The target is an arrestin-like N-terminal domain-containing protein from Bacteroidota.

Target sequence: MIGKVKNFLGIESVKIEIDIPDRIPYDISFLAGKIIVSSKSKQTIKKITIKLIERYVRGRGKNKLINEYTVGIVEFSKPFKLEAGKSMEFSFKMPIKIVQSEMDKIGSKNFVSKGFVKIMKKLNNVKSQFRIEATAKVAGNAIPPLTKKEIKVIF

Starting minibinder: QIVKVYKPDPHYEQDKKEVGRLLMMRIIIILALLALAAAGGPGSAALAAYLIEQANEYFDEAQRELQDEYEREKREEEDDDDDD

A model of the two together, with the target as the first chain:
Amino acid sequence: MIGKVKNFLGIESVKIEIDIPDRIPYDISFLAGKIIVSSKSKQTIKKITIKLIERYVRGRGKNKLINEYTVGIVEFSKPFKLEAGKSMEFSFKMPIKIVQSEMDKIGSKNFVSKGFVKIMKKLNNVKSQFRIEATAKVAGNAIPPLTKKEIKVIF
Amino acid sequence: QIVKVYKPDPHYEQDKKEVGRLLMMRIIIILALLALAAAGGPGSAALAAYLIEQANEYFDEAQRELQDEYEREKREEEDDDDDD
């Protein structure tokens, strides 16, 4: 009884591990990586969704604004069964197009402009943070498992 | 396996460009006002401080309006996808 309720809520359900590079250049067309899906109990996985998210922050305090952009998305739609104590690997190649900010374009011209742009970003509290999110739709679970992993983008 | 590749957020490039343009405009205007303050006397410094405050309020509002528009467009995009 308690175990079925925990599984329905997704508490003791599927685990997702994300294997990606720590750093990527901004101008690549694809992000390649792997995910490893495992479970303590037998589960049916209906689909897996992998997203690259840019969290773009500017401003401070009450004027702080955060936009989250979906930069790329890949979905594995074929259902499969995951046996208790087993894992499966999925290699992905995500098409992406990272948008370079106007300040980053100016800062890429030379060392002096790069230093100046860094100061201006700090004064305006401008941050660009990237993460991979991997989630799975699990049969019988109301709450899909979700794993997030930060990745650094080099402009 | 069936791999489905969705297009990225269709508003991503345009929104980030518009946000970036407002940030660039704010920086340029504030730098010009600071230069005026440094070059002028005490009255110029006081005027520049006032104008910097007004510019900051304007650009904060403009950024909030862009964020509201983006969030509205993103919700509309997600509603369309839920039908799948």

Every structure here is computed rather than measured, as is every gain, loss or lack of effect.

The first mutant carries D15H in the binder's first helix, where the aspartate hydrogen-bonds to target N67 and Y69 and rests against Y69. It is predicted to bind better and becomes the template, the design on which further mutations are made. Histidine gives up the N67 bond but keeps both interactions with Y69. Its ring may suit that tyrosine better than a carboxylate does, though the contacts alone don't explain the gain.

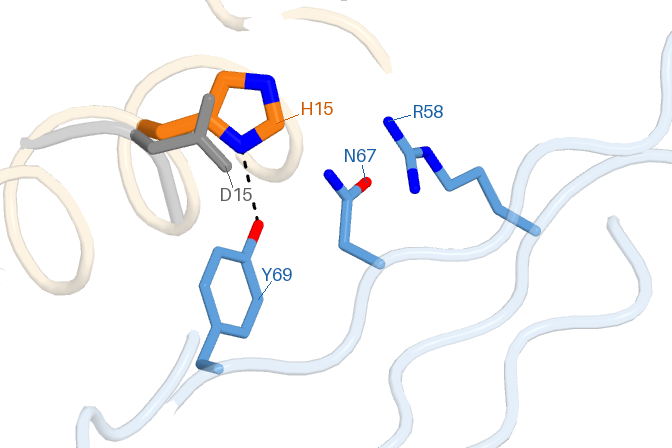
D15H beside target R58, N67 and Y69, with the old side chain in gray, the new one in orange and target residues in blue. The close-ups each come from a single predicted structure, whose polar contacts are dashed; the text counts only contacts that most of the models share.

A turn earlier in the helix, Y12R replaces a tyrosine that lies against target Y69, V71 and V99 and hydrogen-bonds to E54 and the V99 backbone. The modelled interaction gets much weaker, so the template stays. Arginine still touches Y69 and finds the target's K97 backbone, but loses the other contacts. A flexible, charged chain is probably a poor substitute for a ring on this largely hydrophobic patch.

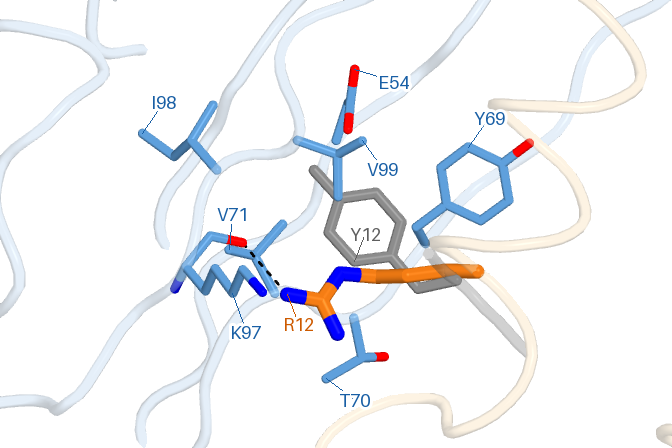
Y12R among target E54, Y69, V71, K97 and V99.

In the binder's second helix, Y70L changes a tyrosine that leans on target Y69. The modelled interface deteriorates, and the mutation is dropped. Leucine only grazes target N67 and Y69, suggesting that it lacks the reach or flat face of the aromatic ring.

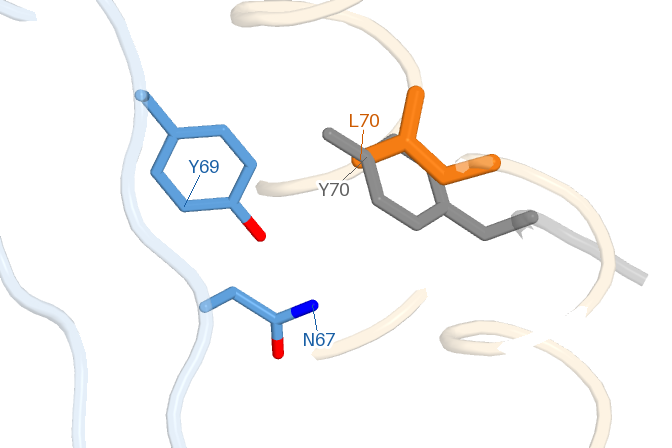
Y70L next to target N67 and Y69.

I2K sits in the binder's N-terminal loop, where the isoleucine makes a backbone-to-backbone hydrogen bond with target S77. Predicted binding is about the same, and the template keeps I2. Lysine makes the same bond, as one might expect of a contact that uses no side-chain atoms.

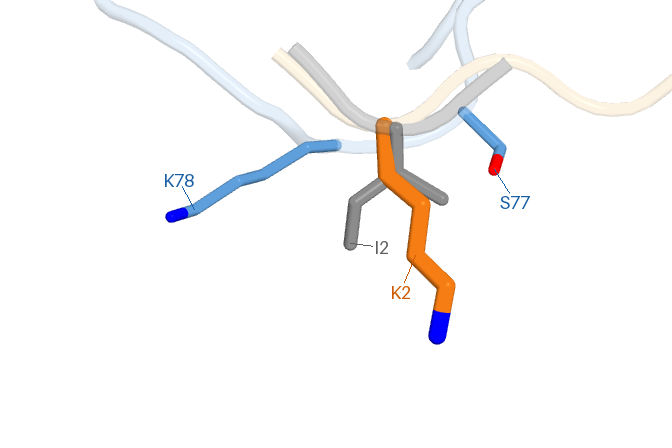
I2K near target S77 and K78.

The next mutant pairs V3L in that loop with Q63D in the second helix. The valine touches target F76, while the glutamine only brushes target R58 and L65 in the template. The modelled interaction gets stronger, and both mutations are carried forward. Leucine spreads across target V74, F76 and F92, and aspartate forms a salt bridge with R58 while resting on L65. Fuller hydrophobic packing and charge pairing could each help, but their effects can't be separated.

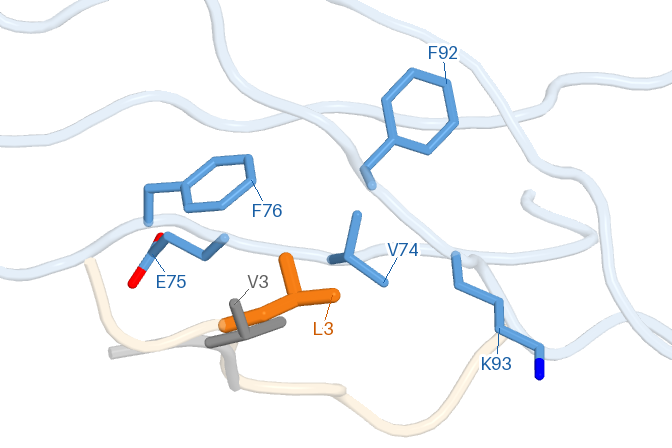
V3L with target V74, F76, F92 and K93.

M25Q alters a first-helix methionine that has no lasting contact with the target. The modelled interface is essentially unchanged, and the mutation is not kept. Glutamine doesn't engage the target either, which probably explains the indifference.

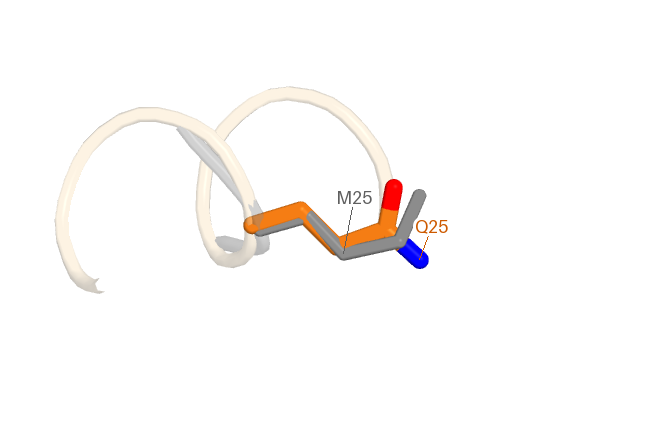
M25Q, with no target residue close enough to be drawn.

Y12I puts a branched hydrophobic residue in place of the tyrosine that contacts target E54, Y69, V71 and V99. This mutant is predicted to bind far worse and is discarded. Isoleucine still meets Y69 and V99, but it loses V71 and the hydrogen bonds to E54 and the V99 backbone. Hydrophobicity alone seems insufficient here.

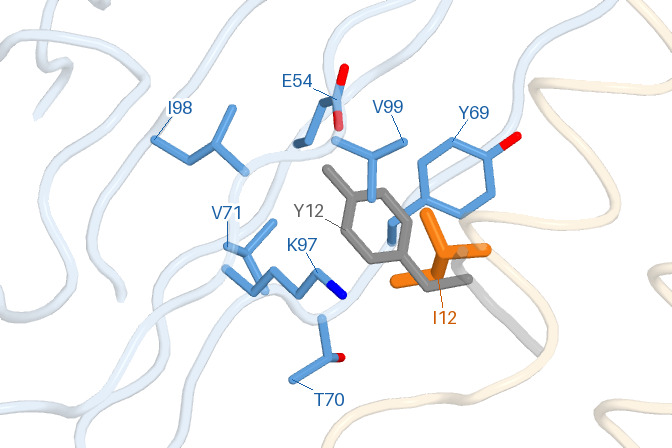
Y12I among target E54, Y69, V71 and V99.

Farther along the first helix, M24V shortens a methionine that lies across target E102, M103 and I106. The modelled interaction holds roughly steady, and M24 stays in the template. Valine scarcely reaches E102 and M103, so the methionine's packing apparently adds little.

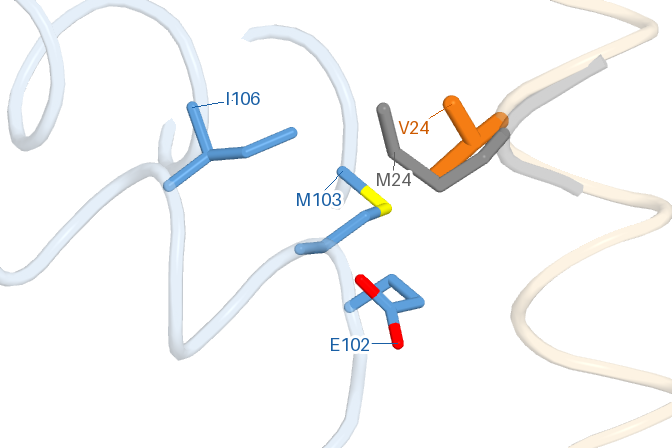
M24V facing target E102, M103 and I106.

E13F and V19R come together in the first helix. The glutamate forms a salt bridge with target K97 and touches V99, and the valine sits against target R58. The modelled interface deteriorates, so neither is kept. Phenylalanine rests on K97 and V99 without the salt bridge. Arginine gains contacts with target Y56, L65 and N67, but brings its positive charge close to R58, as binder R26 now does too. The lost charge pair, the repulsion or both could be responsible.

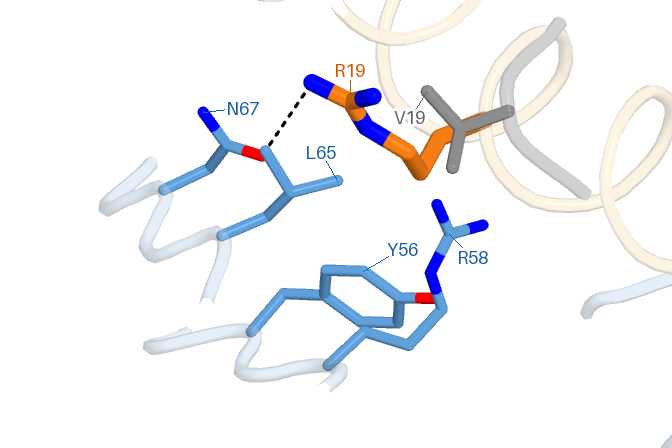
V19R beside target Y56, R58, L65 and N67.

V5F in the loop is combined with Y12V in the first helix. The loop valine rests on target V74 and P95, while the tyrosine lies against target Y69, V71 and V99 and hydrogen-bonds to E54 and the V99 backbone. The modelled interaction gets much weaker, and neither mutation enters the template. Phenylalanine keeps only P95, and the new valine only Y69. The loop also loses contacts, including the backbone bond from binder Y6 to target I73. Given the other mutants at position 12, removing the tyrosine is probably the main cause, though V5F may contribute.

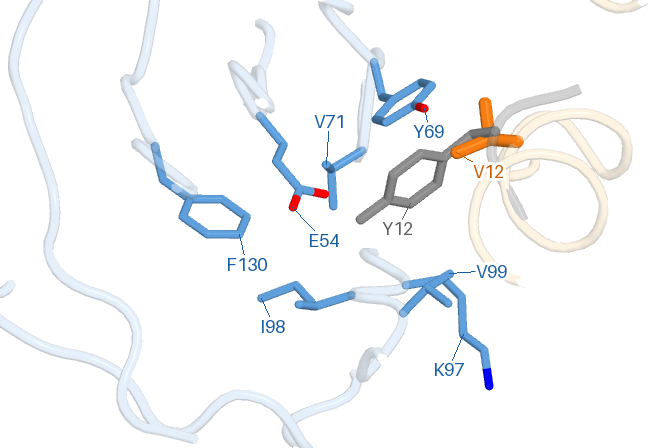
Y12V among target E54, Y69, V71, V99 and F130.

Q67G removes a second-helix side chain that hydrogen-bonds to target R58 and N67 and leans on L65. The mutant is predicted to bind worse and is set aside. Glycine retains only a glancing contact with N67. The missing interactions are the likely cause, and glycine may also loosen the helix.

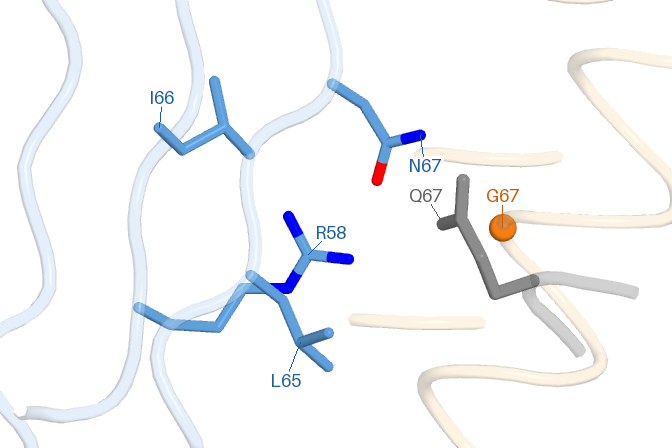
Q67G with target R58, L65, I66 and N67.

Another pair combines Y6W in the loop with R26L in the first helix. The tyrosine lies against target I73 and E75, hydrogen-bonds to E75 and pairs its backbone with that of I73, while the arginine just skims target N124. The modelled interaction gets weaker, leaving the template as it was. Tryptophan keeps the side-chain contacts but loses the backbone bond, and leucine remains marginal at N124. The bulkier ring may disturb the loop's alignment, though R26L could also contribute.

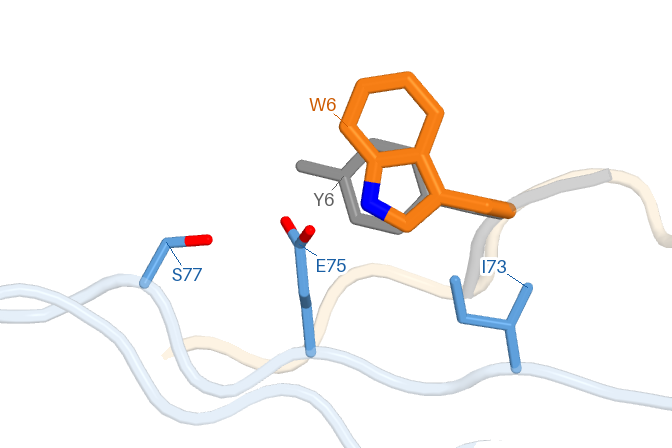
Y6W alongside target I73, E75 and S77.

Y12R returns, now on the template that includes L3 and D63, where the tyrosine still engages target E54, Y69, V71 and V99. Again the modelled interface deteriorates sharply, and Y12 stays. This time arginine reaches V71 as well as Y69 and the target's K97 backbone. Keeping that packing is no rescue, which points to the lost interactions with E54 and V99.

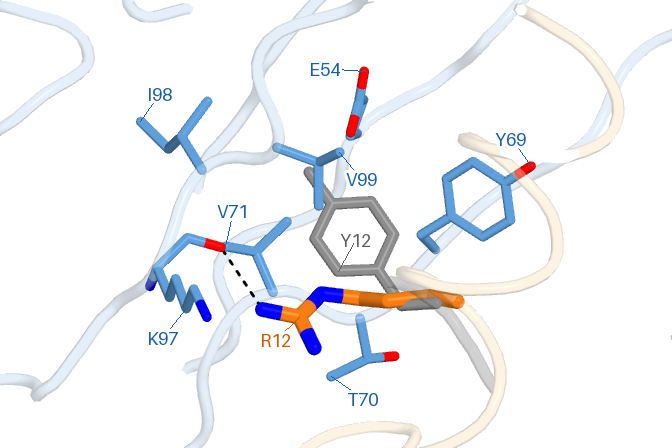
Y12R on the updated template, with target E54, Y69, V71, K97 and V99.

Y6K on its own replaces the loop tyrosine that packs against and hydrogen-bonds to target I73 and E75. The mutant is predicted to bind better and becomes the template. Lysine preserves the backbone bond to I73, lies along both residues and forms a salt bridge with E75. Its hydrocarbon stem apparently supplies enough packing, while its charged tip suits the glutamate.

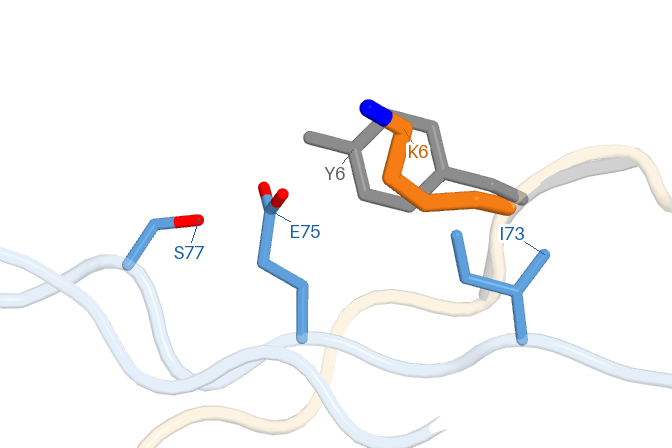
Y6K alongside target I73, E75 and S77.

D9N in the loop is tried with K16E in the first helix. The aspartate shares a backbone hydrogen bond with target T70, and the lysine forms a salt bridge with target E54 while touching Y56, Y69 and V99. The modelled interaction gets far weaker, and both are dropped. Asparagine loses hold of T70, and glutamate keeps the packing but sets a negative charge beside E54. Binder Y12 also loses its bonds to E54 and the V99 backbone. Repulsion that unsettles the neighborhood is plausible, but D9N may share the blame.

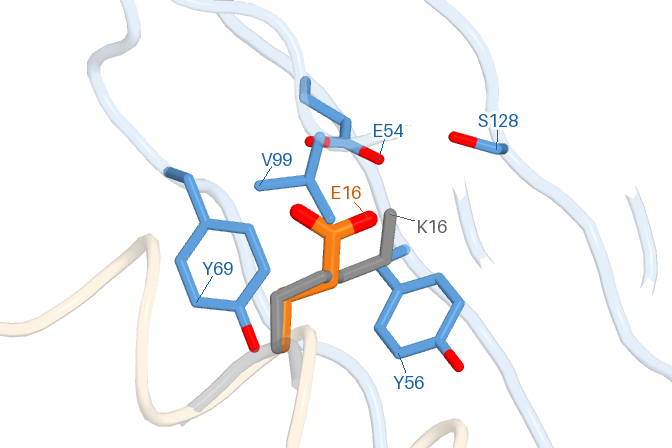
K16E among target E54, Y56, Y69 and V99.

The following mutant carries I2M and K17Y. The loop isoleucine now only grazes target E75, F76 and S77, and the first-helix lysine touches target V99. Predicted binding hardly moves, so neither is adopted. Methionine reaches target K78, while tyrosine finds no stable partner. Both contacts may be minor, or the changes may cancel.

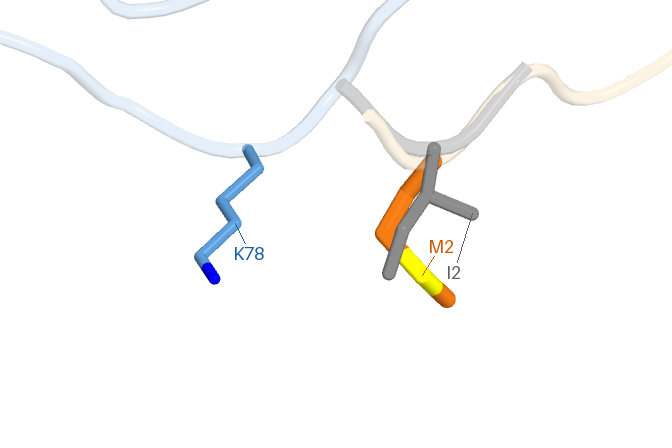
I2M next to target K78.

I27S swaps a first-helix isoleucine, nestled against target M103 and M120, for a small polar residue. The modelled interface fares about the same, and the template retains I27. Serine keeps M120, loses M103 and hydrogen-bonds to target N124, perhaps offsetting the lost packing.

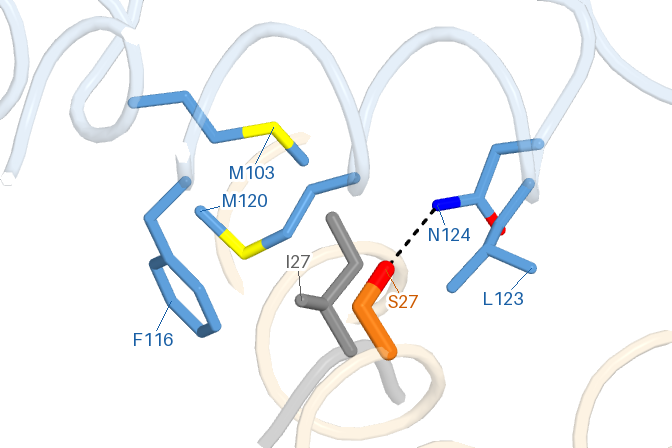
I27S facing target M103, F116, M120 and N124.

In the loop, V5I enlarges a valine that rests on target P95. There is no appreciable change in the modelled interaction, and V5 stays. Isoleucine touches the same proline, and its extra carbon seems to find nothing new.

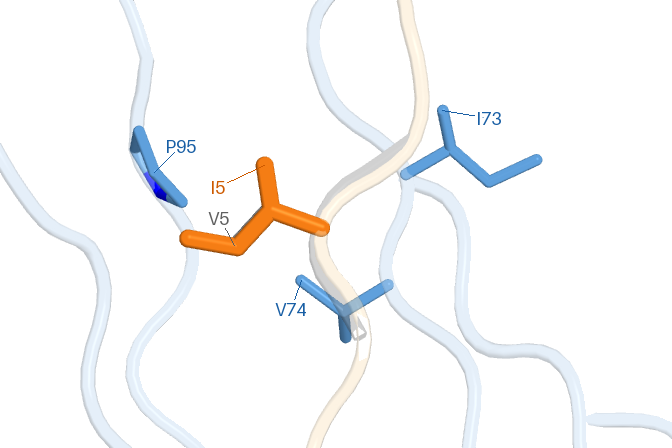
V5I near target I73, V74 and P95.

The best design overall carries V3L, Y6K, D15H and Q63D. It is predicted to bind far better than the starting minibinder, with a confidently modelled interface.

Final sequence: QILKVKKPDPHYEQHKKEVGRLLMMRIIIILALLALAAAGGPGSAALAAYLIEQANEYFDEADRELQDEYEREKREEEDDDDDD

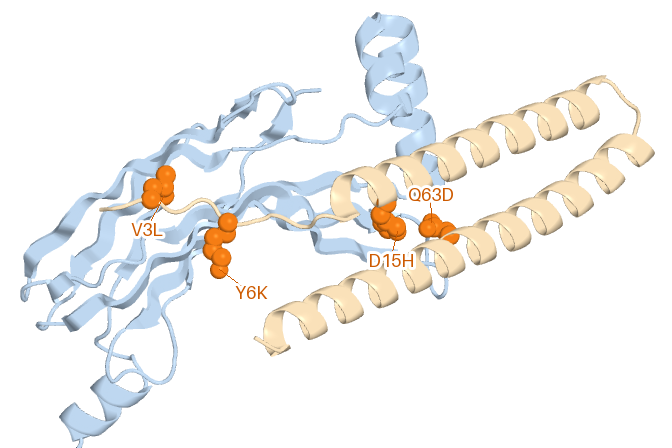
The final complex, with the target in pale blue, the binder in pale orange and side chains that differ from the start as orange spheres.

The predictions favor, most clearly, a tyrosine at binder position 12, with its ring against target Y69, V71 and V99 and hydrogen bonds to E54 and the V99 backbone. Every mutant lacking it is predicted to bind far worse. Nearby, target Y69 appears to prefer rings, with histidine favored over aspartate at binder position 15 and tyrosine over leucine at 70. Glutamine at binder position 67 adds hydrogen bonds to target R58 and N67.

The favored loop pairs its backbone with target T70, I73 and E75 and places a leucine at binder position 3 against target V74, F76 and F92. Charges are complementary: binder K6 meets target E75, binder E13 target K97, binder K16 target E54, and binder D63 target R58. Of these side chains, only K6 is tested alone. Binder positions 2, 5, 24, 25 and 27 tolerate the single mutations tried.

The models argue against replacing binder Y12 or trimming binder Q67 or Y70. More tentatively, they disfavor breaking the loop's backbone bonds to target T70 and I73, or placing like charges beside target E54 and R58.